Target, a DUF2218 domain-containing protein from Actinomycetes: MLRTQARVPTPSANRYAKQLCSHFSHRVKAEWSPPTGFIEFPRGGTCHLRADTDGLLLIAEATVPELLDRIRVTVGGHLERFARRDGLEVTWE

Starting binder, a 117-residue nanobody (VHH): QVQLVESGGGLVQAGDSLRLSCAASGRTFSVYEMGWFRQAPGKERERVASIYLLLDSTDYADSVKGRFTISRDNAKRTLYLQMNTLKPEDTAVYYCAAEGLRGRWYWGQGTQVTVSS

Predicted structure:
Amino acid sequence: MLRTQARVPTPSANRYAKQLCSHFSHRVKAEWSPPTGFIEFPRGGTCHLRADTDGLLLIAEATVPELLDRIRVTVGGHLERFARRDGLEVTWE
Amino acid sequence: QVQLVESGGGLVQAGDSLRLSCAASGRTFSVYEMGWFRQAPGKERERVASIYLLLDSTDYADSVKGRFTISRDNAKRTLYLQMNTLKPEDTAVYYCAAEGLRGRWYWGQGTQVTVSS
């Protein structure tokens, strides 16, 4: 299982995590139970979320590099879309 | 970056079908969602259909549900829009679009679809 993470500084971590999980829950299994949550993607991919007062931690896992890249782009891109006014950029390790 | 090129537009009669194609090239790994938008004269551009590349989950405007089908061929990097039971109200320029990292949108130049009565 391949893994990567992104630490996103923001005072709005809980709000963005809820928004991400809610957005994807219409299409896949996703839950936000603060301060943690998850999104289950096809082909065994996942993204776990953890919010605290100074930021949002995203943890992506996948079986192959292509799927991990897709998860990073999908989750990171949506967070950037939701946080456009904040100019927030997601950088993965 | 990402280039999108539409094809398949034309003049058809009400009730006819058309299939639009959108060829994507460049850094396509950076996009997470693609779709079709349309703009009729004097109207705002509106989303017609979209698809998530990871999920294959689709979404449609109410006005086209049941008549239009979005799909893609990953091997060819091509997005399709099958338009059945066309109505004069579907007359517009149709645009292929993609959204990717850093909030970037990529647009094709558009293809004209004209549906006569």
């Amino acid at each position: 299982m391949l893994r990567t993470q992104a630490r996103v500084p923001t005072p709005s971590a809980n709000r963005y995590a809820k928004q991400l999980c809610s957005h994807f829950s219409h299409r896949v299994k996703a839950e936000w139970s603060p301060p943690t949550g998850f999104i289950e993607f096809p082909r065994g991919g996942t993204c776990h979320l953890r919010a605290d007062t100074d930021g949002l931690l995203l943890i992506a896992e996948a079986t192959v590099p292509e799927l991990l890249d897709r998860i990073r782009v999908t989750v990171g891109g949506h967070l950037e879309r939701f946080a456009r006014r904040d100019g927030l950029e997601v950088t993965w390790e | 970056q990402v280039q999108l090129v539409e094809s398949g537009g034309g003049l058809v009669q009400a009730g006819d079908s058309l299939r639009l194609s959108c060829a994507a090239s460049g850094r396509t790994f950076s996009v997470y969602e693609m779709g079709w938008f349309r703009q009729a004269p004097g109207k705002e551009r509106e989303r017609v259909a979209s698809i998530y590349l990871l999920l294959d989950s689709t979404d449609y405007a109410d006005s086209v549900k049941g008549r239009f089908t979005i799909s893609r061929d990953n091997a060819k990097r091509t997005l399709y829009l099958q338009m059945n039971t066309l109505k004069p109200e579907d007359t517009a320029v149709y645009y292929c679009a993609a959204e990717g990292l850093r909030g970037r949108w990529y647009w094709g130049q558009g293809t004209q679809v004209t549906v006569s009565s």

The site was largely helical, taking in target Phe24, Arg27 and the stretch from Leu67 to Arg84, with strand residues Phe41 and Pro42 and the loop around Glu89 at its margins. At the start, the binder's CDR1 lay along the long helix, CDR2 met both helices and the strand, and CDR3 reached the charged residues around target Glu80. Numbering is sequential along each chain and follows no antibody scheme. All structures and binding outcomes here were computed, not measured. Each mutant was compared with the working design, the best one up to that point.

The mutant p.Glu33Ser was neither a better nor a poorer predicted binder than the starting design, which was kept. Binder Glu33, in CDR1, had formed a salt bridge with target Arg81, whereas the short, neutral serine made no lasting contact. The bridge appeared dispensable, perhaps because binder Glu99 also paired with that arginine.

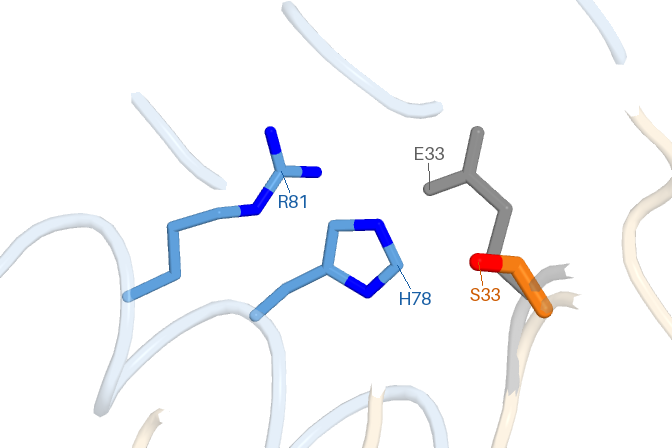
The p.Glu33Ser site with target His78 and Arg81; in close-ups the old side chain is gray, the new one orange and target residues blue. Dashes in these pictures mark polar contacts in a single prediction; the text counts only contacts that most of the models share.

In CDR2, p.Leu55Gly gave a much poorer predicted binder and was dropped. The leucine had nestled against target Phe24, Arg27, Phe41 and Pro42, and without it no reliable binding arrangement emerged. Glycine has no side chain to cover this mostly nonpolar patch, so the edit probably removed a hydrophobic anchor.

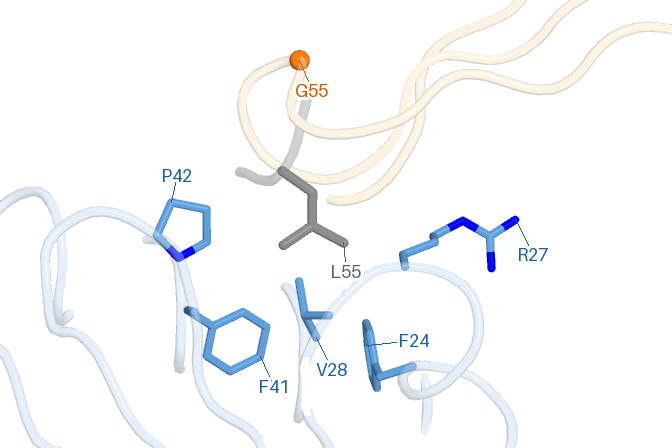
The p.Leu55Gly mutant laid onto the earlier pose, with target Phe24, Arg27, Val28, Phe41 and Pro42.

With p.Leu101Asn in CDR3, the nanobody was a poorer predicted binder, and the leucine stayed. It had rested on target Val73, a nonpolar partner ill suited to an amide, and asparagine found no stable contact. Binder Leu54 and Asp56 gained bonds to target Arg43, but other contacts went: binder Glu33 with target Arg81, binder Leu55 with target Pro42, and the binder Arg102 backbone with target Glu80.

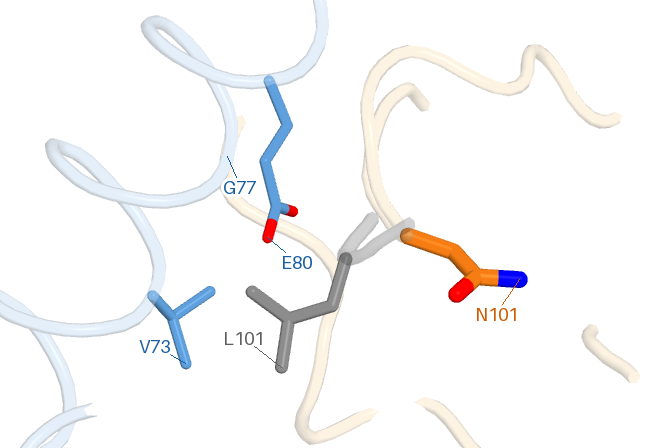
The p.Leu101Asn site with target Val73, Gly77 and Glu80.

At the same position, p.Leu101Trp was a far poorer predicted binder and was also discarded. Tryptophan gave up target Val73 and only grazed target Glu80. The bonds to target Arg43 appeared again, while binder Glu33, Leu55 and Ser57 lost contacts with target Arg81, Pro42 and Arg27, respectively. Taken with asparagine, this suggested that the position needed leucine's size and shape as well as its hydrophobicity.

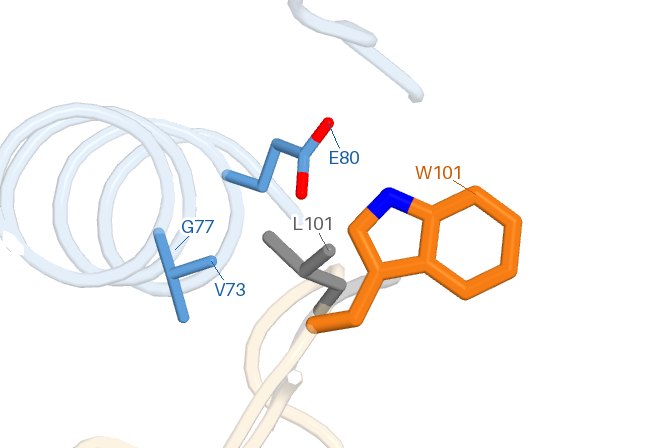
The p.Leu101Trp site with target Val73, Gly77 and Glu80.

The CDR2 edit p.Asp56Gly produced a better predicted binder, which became the working design. Neither residue held a persistent contact with the target, so the contacts did not explain the gain. Glycine can adopt backbone angles that are costly for other residues, and it may have eased the turn beside binder Leu55.

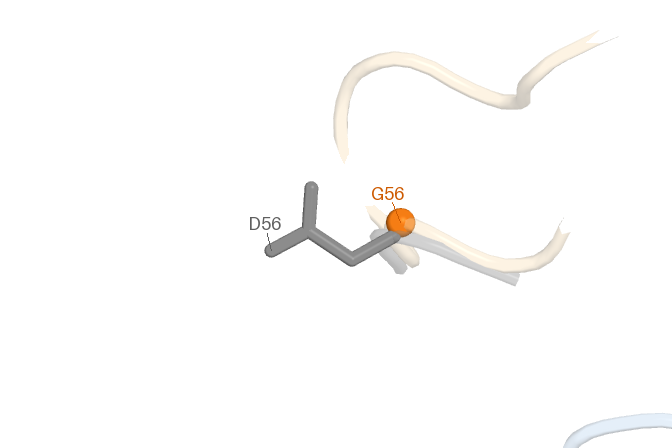
The p.Asp56Gly site, with no target residue near enough to be drawn.

A much poorer predicted binder came from p.Tyr52Phe, also in CDR2, and it was set aside. The tyrosine had hydrogen-bonded to target His23 and His78 and leaned against target Arg27 and His78. The mutant, lacking only the hydroxyl, could not be placed on the target with confidence. One possible reading was that a wholly nonpolar ring sat badly among these polar residues.

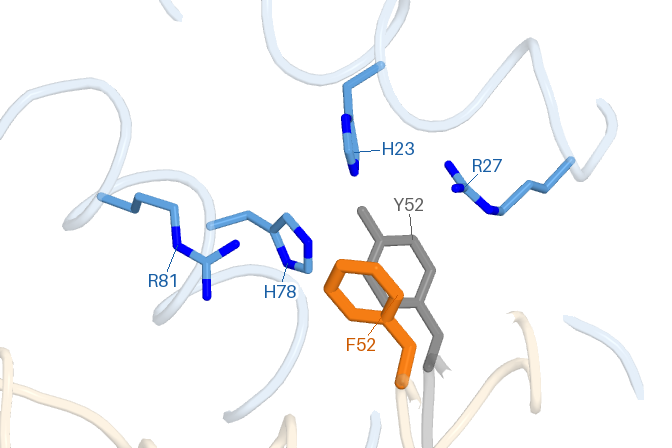
The p.Tyr52Phe site with target His23, Arg27, His78 and Arg81.

In CDR3, p.Gly103Pro made a far poorer predicted binder and was not kept. Glycine had just brushed target Glu80, and proline had no consistent partner. The binder Arg102 backbone lost its bond to target Glu80, and binder Leu54 and Leu55 slipped off target Thr74 and Pro42. Binder Val31 gained a backbone bond to target Arg70, but binder Arg104 came up against the like charge of target Arg81. Proline's rigid ring had probably reshaped the loop.

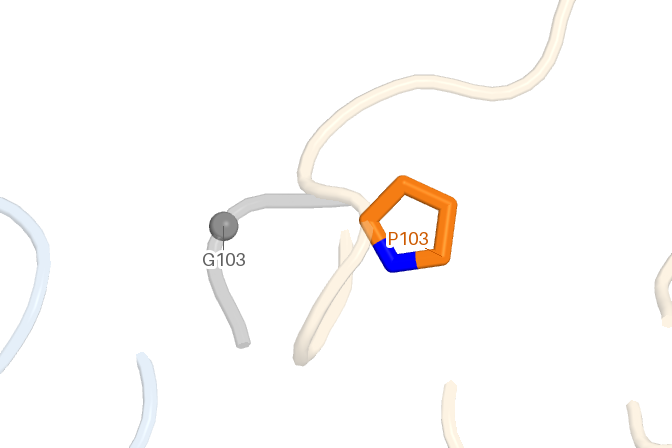
The p.Gly103Pro site, with the old binder laid onto the new pose and no target residue near enough to be drawn.

The mutant p.Leu55Arg was a much poorer predicted binder, leaving the working design unchanged. Leucine's contacts with target Phe24, Arg27, Phe41 and Pro42 gave way to an unreliable model of the complex. Arginine would have brought a positive charge to a greasy patch already bordered by target Arg27. Like glycine, it pointed to a need for a nonpolar side chain here.

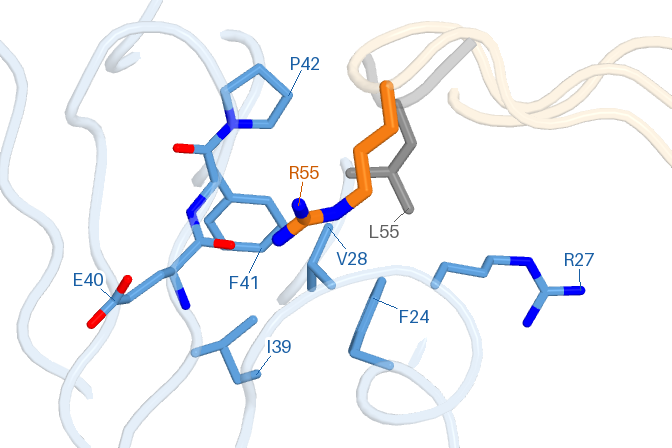
The p.Leu55Arg mutant laid onto the earlier pose, with target Phe24, Arg27, Val28 and Ile39 to Pro42.

Introducing p.Gly103Asn yielded a better predicted binder, and the edit joined p.Asp56Gly in the working design. Where glycine had only skimmed target Glu80, asparagine hydrogen-bonded to that residue's backbone and lay against target Arg84. A small, neutral amide seemed well matched to this charged end of the helix, adding contact without the backbone restriction of proline.

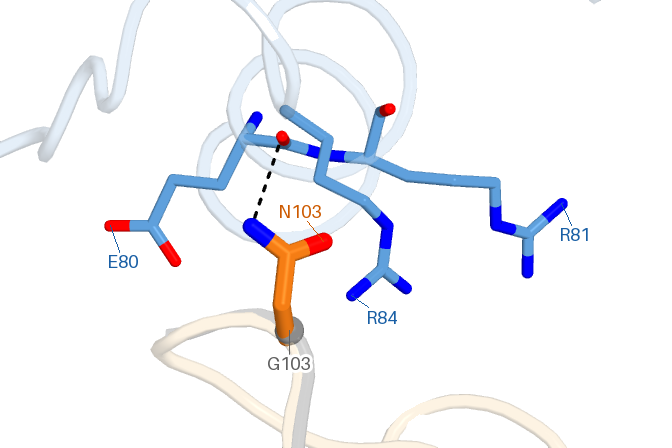
The p.Gly103Asn site with target Glu80, Arg81 and Arg84.

The CDR3 mutant p.Glu99Gln was a comparable predicted binder and was not adopted. Glutamate's salt bridge to target Arg81 became a hydrogen bond and side-chain packing, while binder Tyr32 lost its own hydrogen bond and packing with that arginine. A neutral polar group of the same length could evidently stand in for the charge.

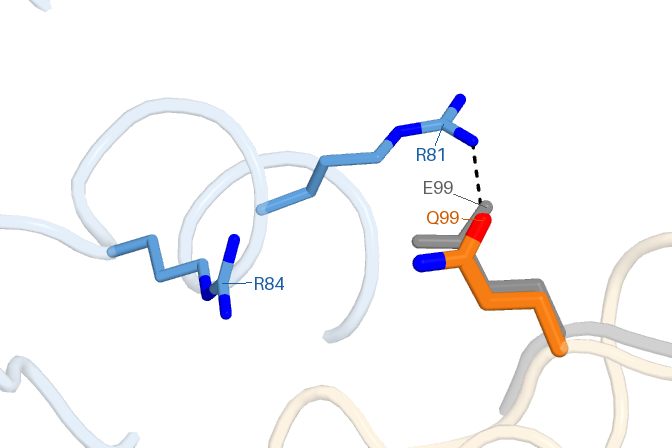
The p.Glu99Gln site with target Arg81 and Arg84.

In CDR1, p.Ser30Lys resulted in a far poorer predicted binder, so serine was retained. It had made only glancing contact with target Val73, yet the lysine mutant had no trustworthy placement. The long, positive side chain may have crowded the helix or been repelled by target Arg70 and Arg72, though the contacts could not establish either.

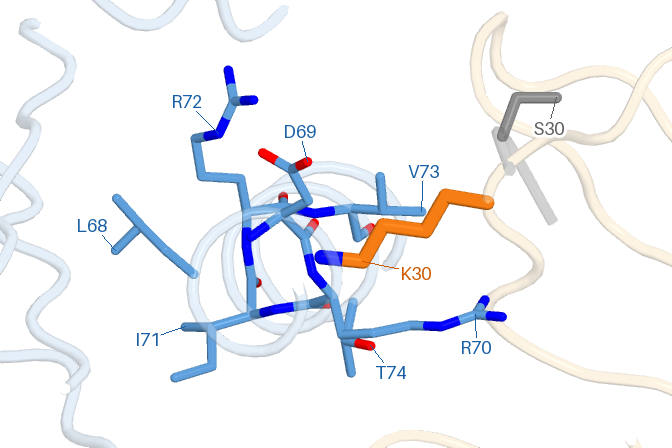
The p.Ser30Lys mutant laid onto the earlier pose, with target Leu68 to Thr74.

With p.Thr58Glu, predicted binding was about level, and the working design stood. Neither threonine nor glutamate at this CDR2 position engaged the target in a sustained way. The added negative charge presumably lay too far from the target's arginines to matter.

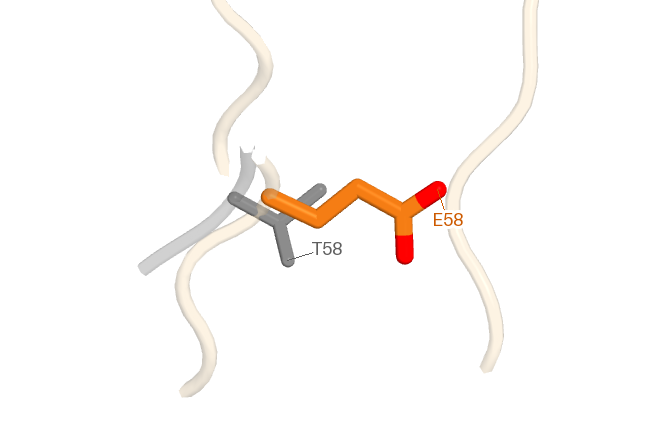
The p.Thr58Glu site, with no target residue near enough to be drawn.

The edit p.Arg102Pro left a much poorer predicted binder and was rejected. This CDR3 arginine had packed against and formed salt bridges with target Glu80 and Glu89. It had also hydrogen-bonded to the target Val90 backbone and, through its own backbone, to target Glu80. With proline, no dependable complex was found. Proline lacks both the charge and a backbone NH, and it stiffens the loop, so any of these could have contributed.

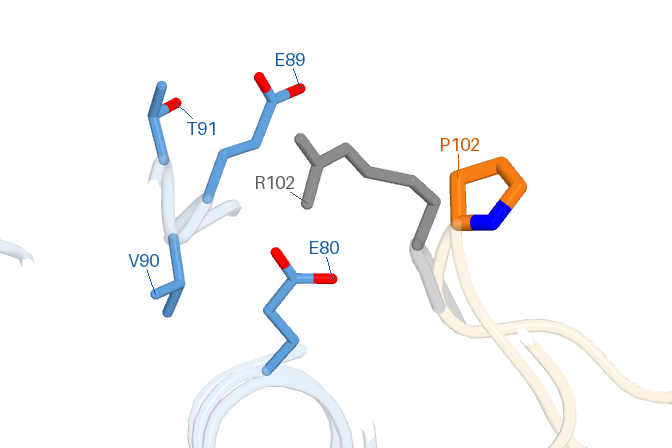
The p.Arg102Pro site with target Glu80, Glu89, Val90 and Thr91.

An essentially equivalent predicted binder resulted from p.Phe29Leu in CDR1, and it was not carried forward. Phenylalanine had lightly touched target Val73, and leucine was just as marginal against target Arg70 and Val73. The aromatic ring apparently offered the interface little that another hydrophobic side chain could not.

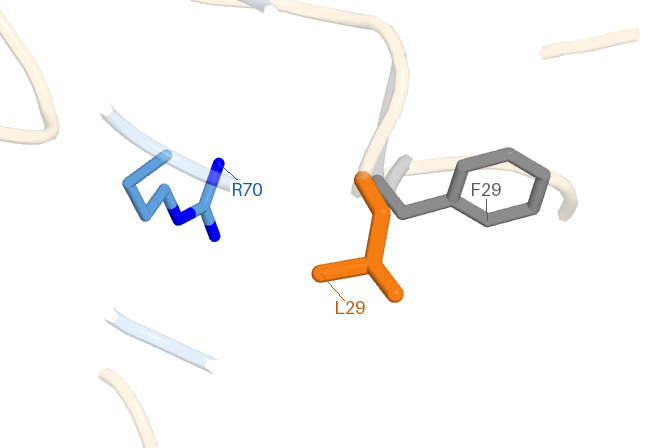
The p.Phe29Leu site with target Arg70.

In CDR2, p.Leu54Ile gave a similar predicted binder, and leucine remained. Isoleucine kept the packing against target Phe41, Arg70, Ile71 and Thr74 and added target Leu67. Binder Leu55 traded target Phe24 for Val28, and binder Glu99 settled against target Arg81 as binder Tyr32 let go of it. The pocket seemed to accept either branched aliphatic shape, with the small rearrangements roughly cancelling.

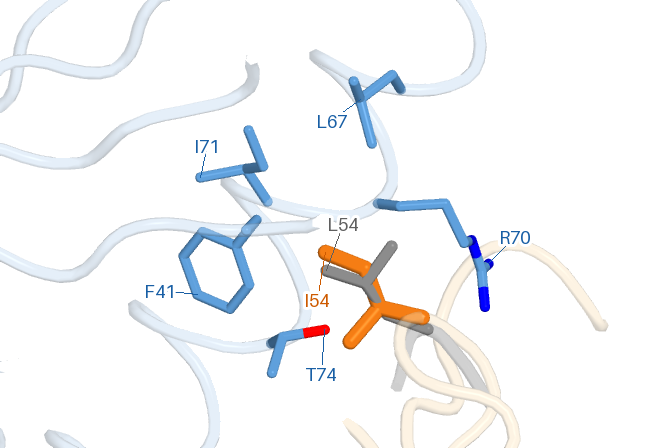
The p.Leu54Ile site with target Phe41, Leu67, Arg70, Ile71 and Thr74.

The mutant p.Tyr52Glu was a better predicted binder and took over as the working design. Tyrosine had hydrogen-bonded to target His23 and lain against target Arg27 and His78, whereas glutamate merely brushed target His78. Binder Phe29 gained a backbone bond to target Arg70, binder Leu55 reached target Val28, and binder Arg72 no longer sat near the like charge of target Arg70. Packing of binder Tyr32 on target Thr74 and of binder Arg102 on target Glu80 was lost. Glutamate's own contacts did not explain the gain, but its charge may have suited the basic surroundings or let the loops reseat. With the phenylalanine result, this suggested that polarity mattered more here than a ring.

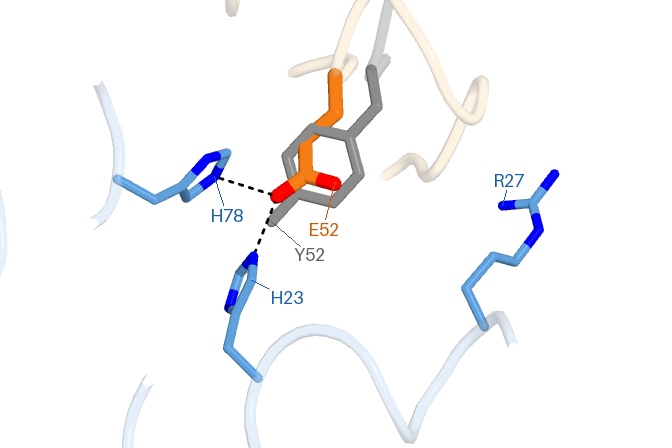
The p.Tyr52Glu site with target His23, Arg27 and His78.

The best design overall carried p.Tyr52Glu + p.Asp56Gly + p.Gly103Asn. It was a far better predicted binder than the start, with a confidently modelled interface.

Final sequence: QVQLVESGGGLVQAGDSLRLSCAASGRTFSVYEMGWFRQAPGKERERVASIELLLGSTDYADSVKGRFTISRDNAKRTLYLQMNTLKPEDTAVYYCAAEGLRNRWYWGQGTQVTVSS

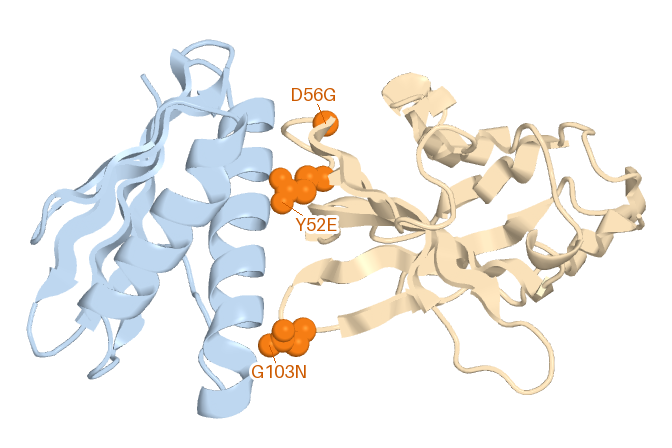
The whole final complex, with the target in pale blue, the binder in pale orange and side chains that differ from the start as orange spheres.

For this target, the predictions favored a hydrophobic CDR2 tip. Binder Leu55 covered the patch around target Phe24, Val28, Phe41 and Pro42, and either leucine or isoleucine served at binder position 54, beside target Phe41 and Ile71. Nearby, they favored glutamate at binder position 52 and glycine at 56, whose backbone bonded to target Arg27 in the final model. Binder Tyr32 lay along the helix from target Val73 to Arg81, although it was never varied.

In CDR3, the predictions favored binder Leu101 against target Val73, binder Arg102 between target Glu80 and Glu89, and binder Asn103 bonding to target Arg84 and the target Glu80 backbone. The salt bridges from binder Glu33 and Glu99 to target Arg81 could each be given up singly, and binder positions 29 and 58 tolerated the substitutions tried. The binder changes to avoid, on these predictions, were glycine or arginine at 55, asparagine or tryptophan at 101, phenylalanine at 52, lysine at 30, and proline at 102 or 103.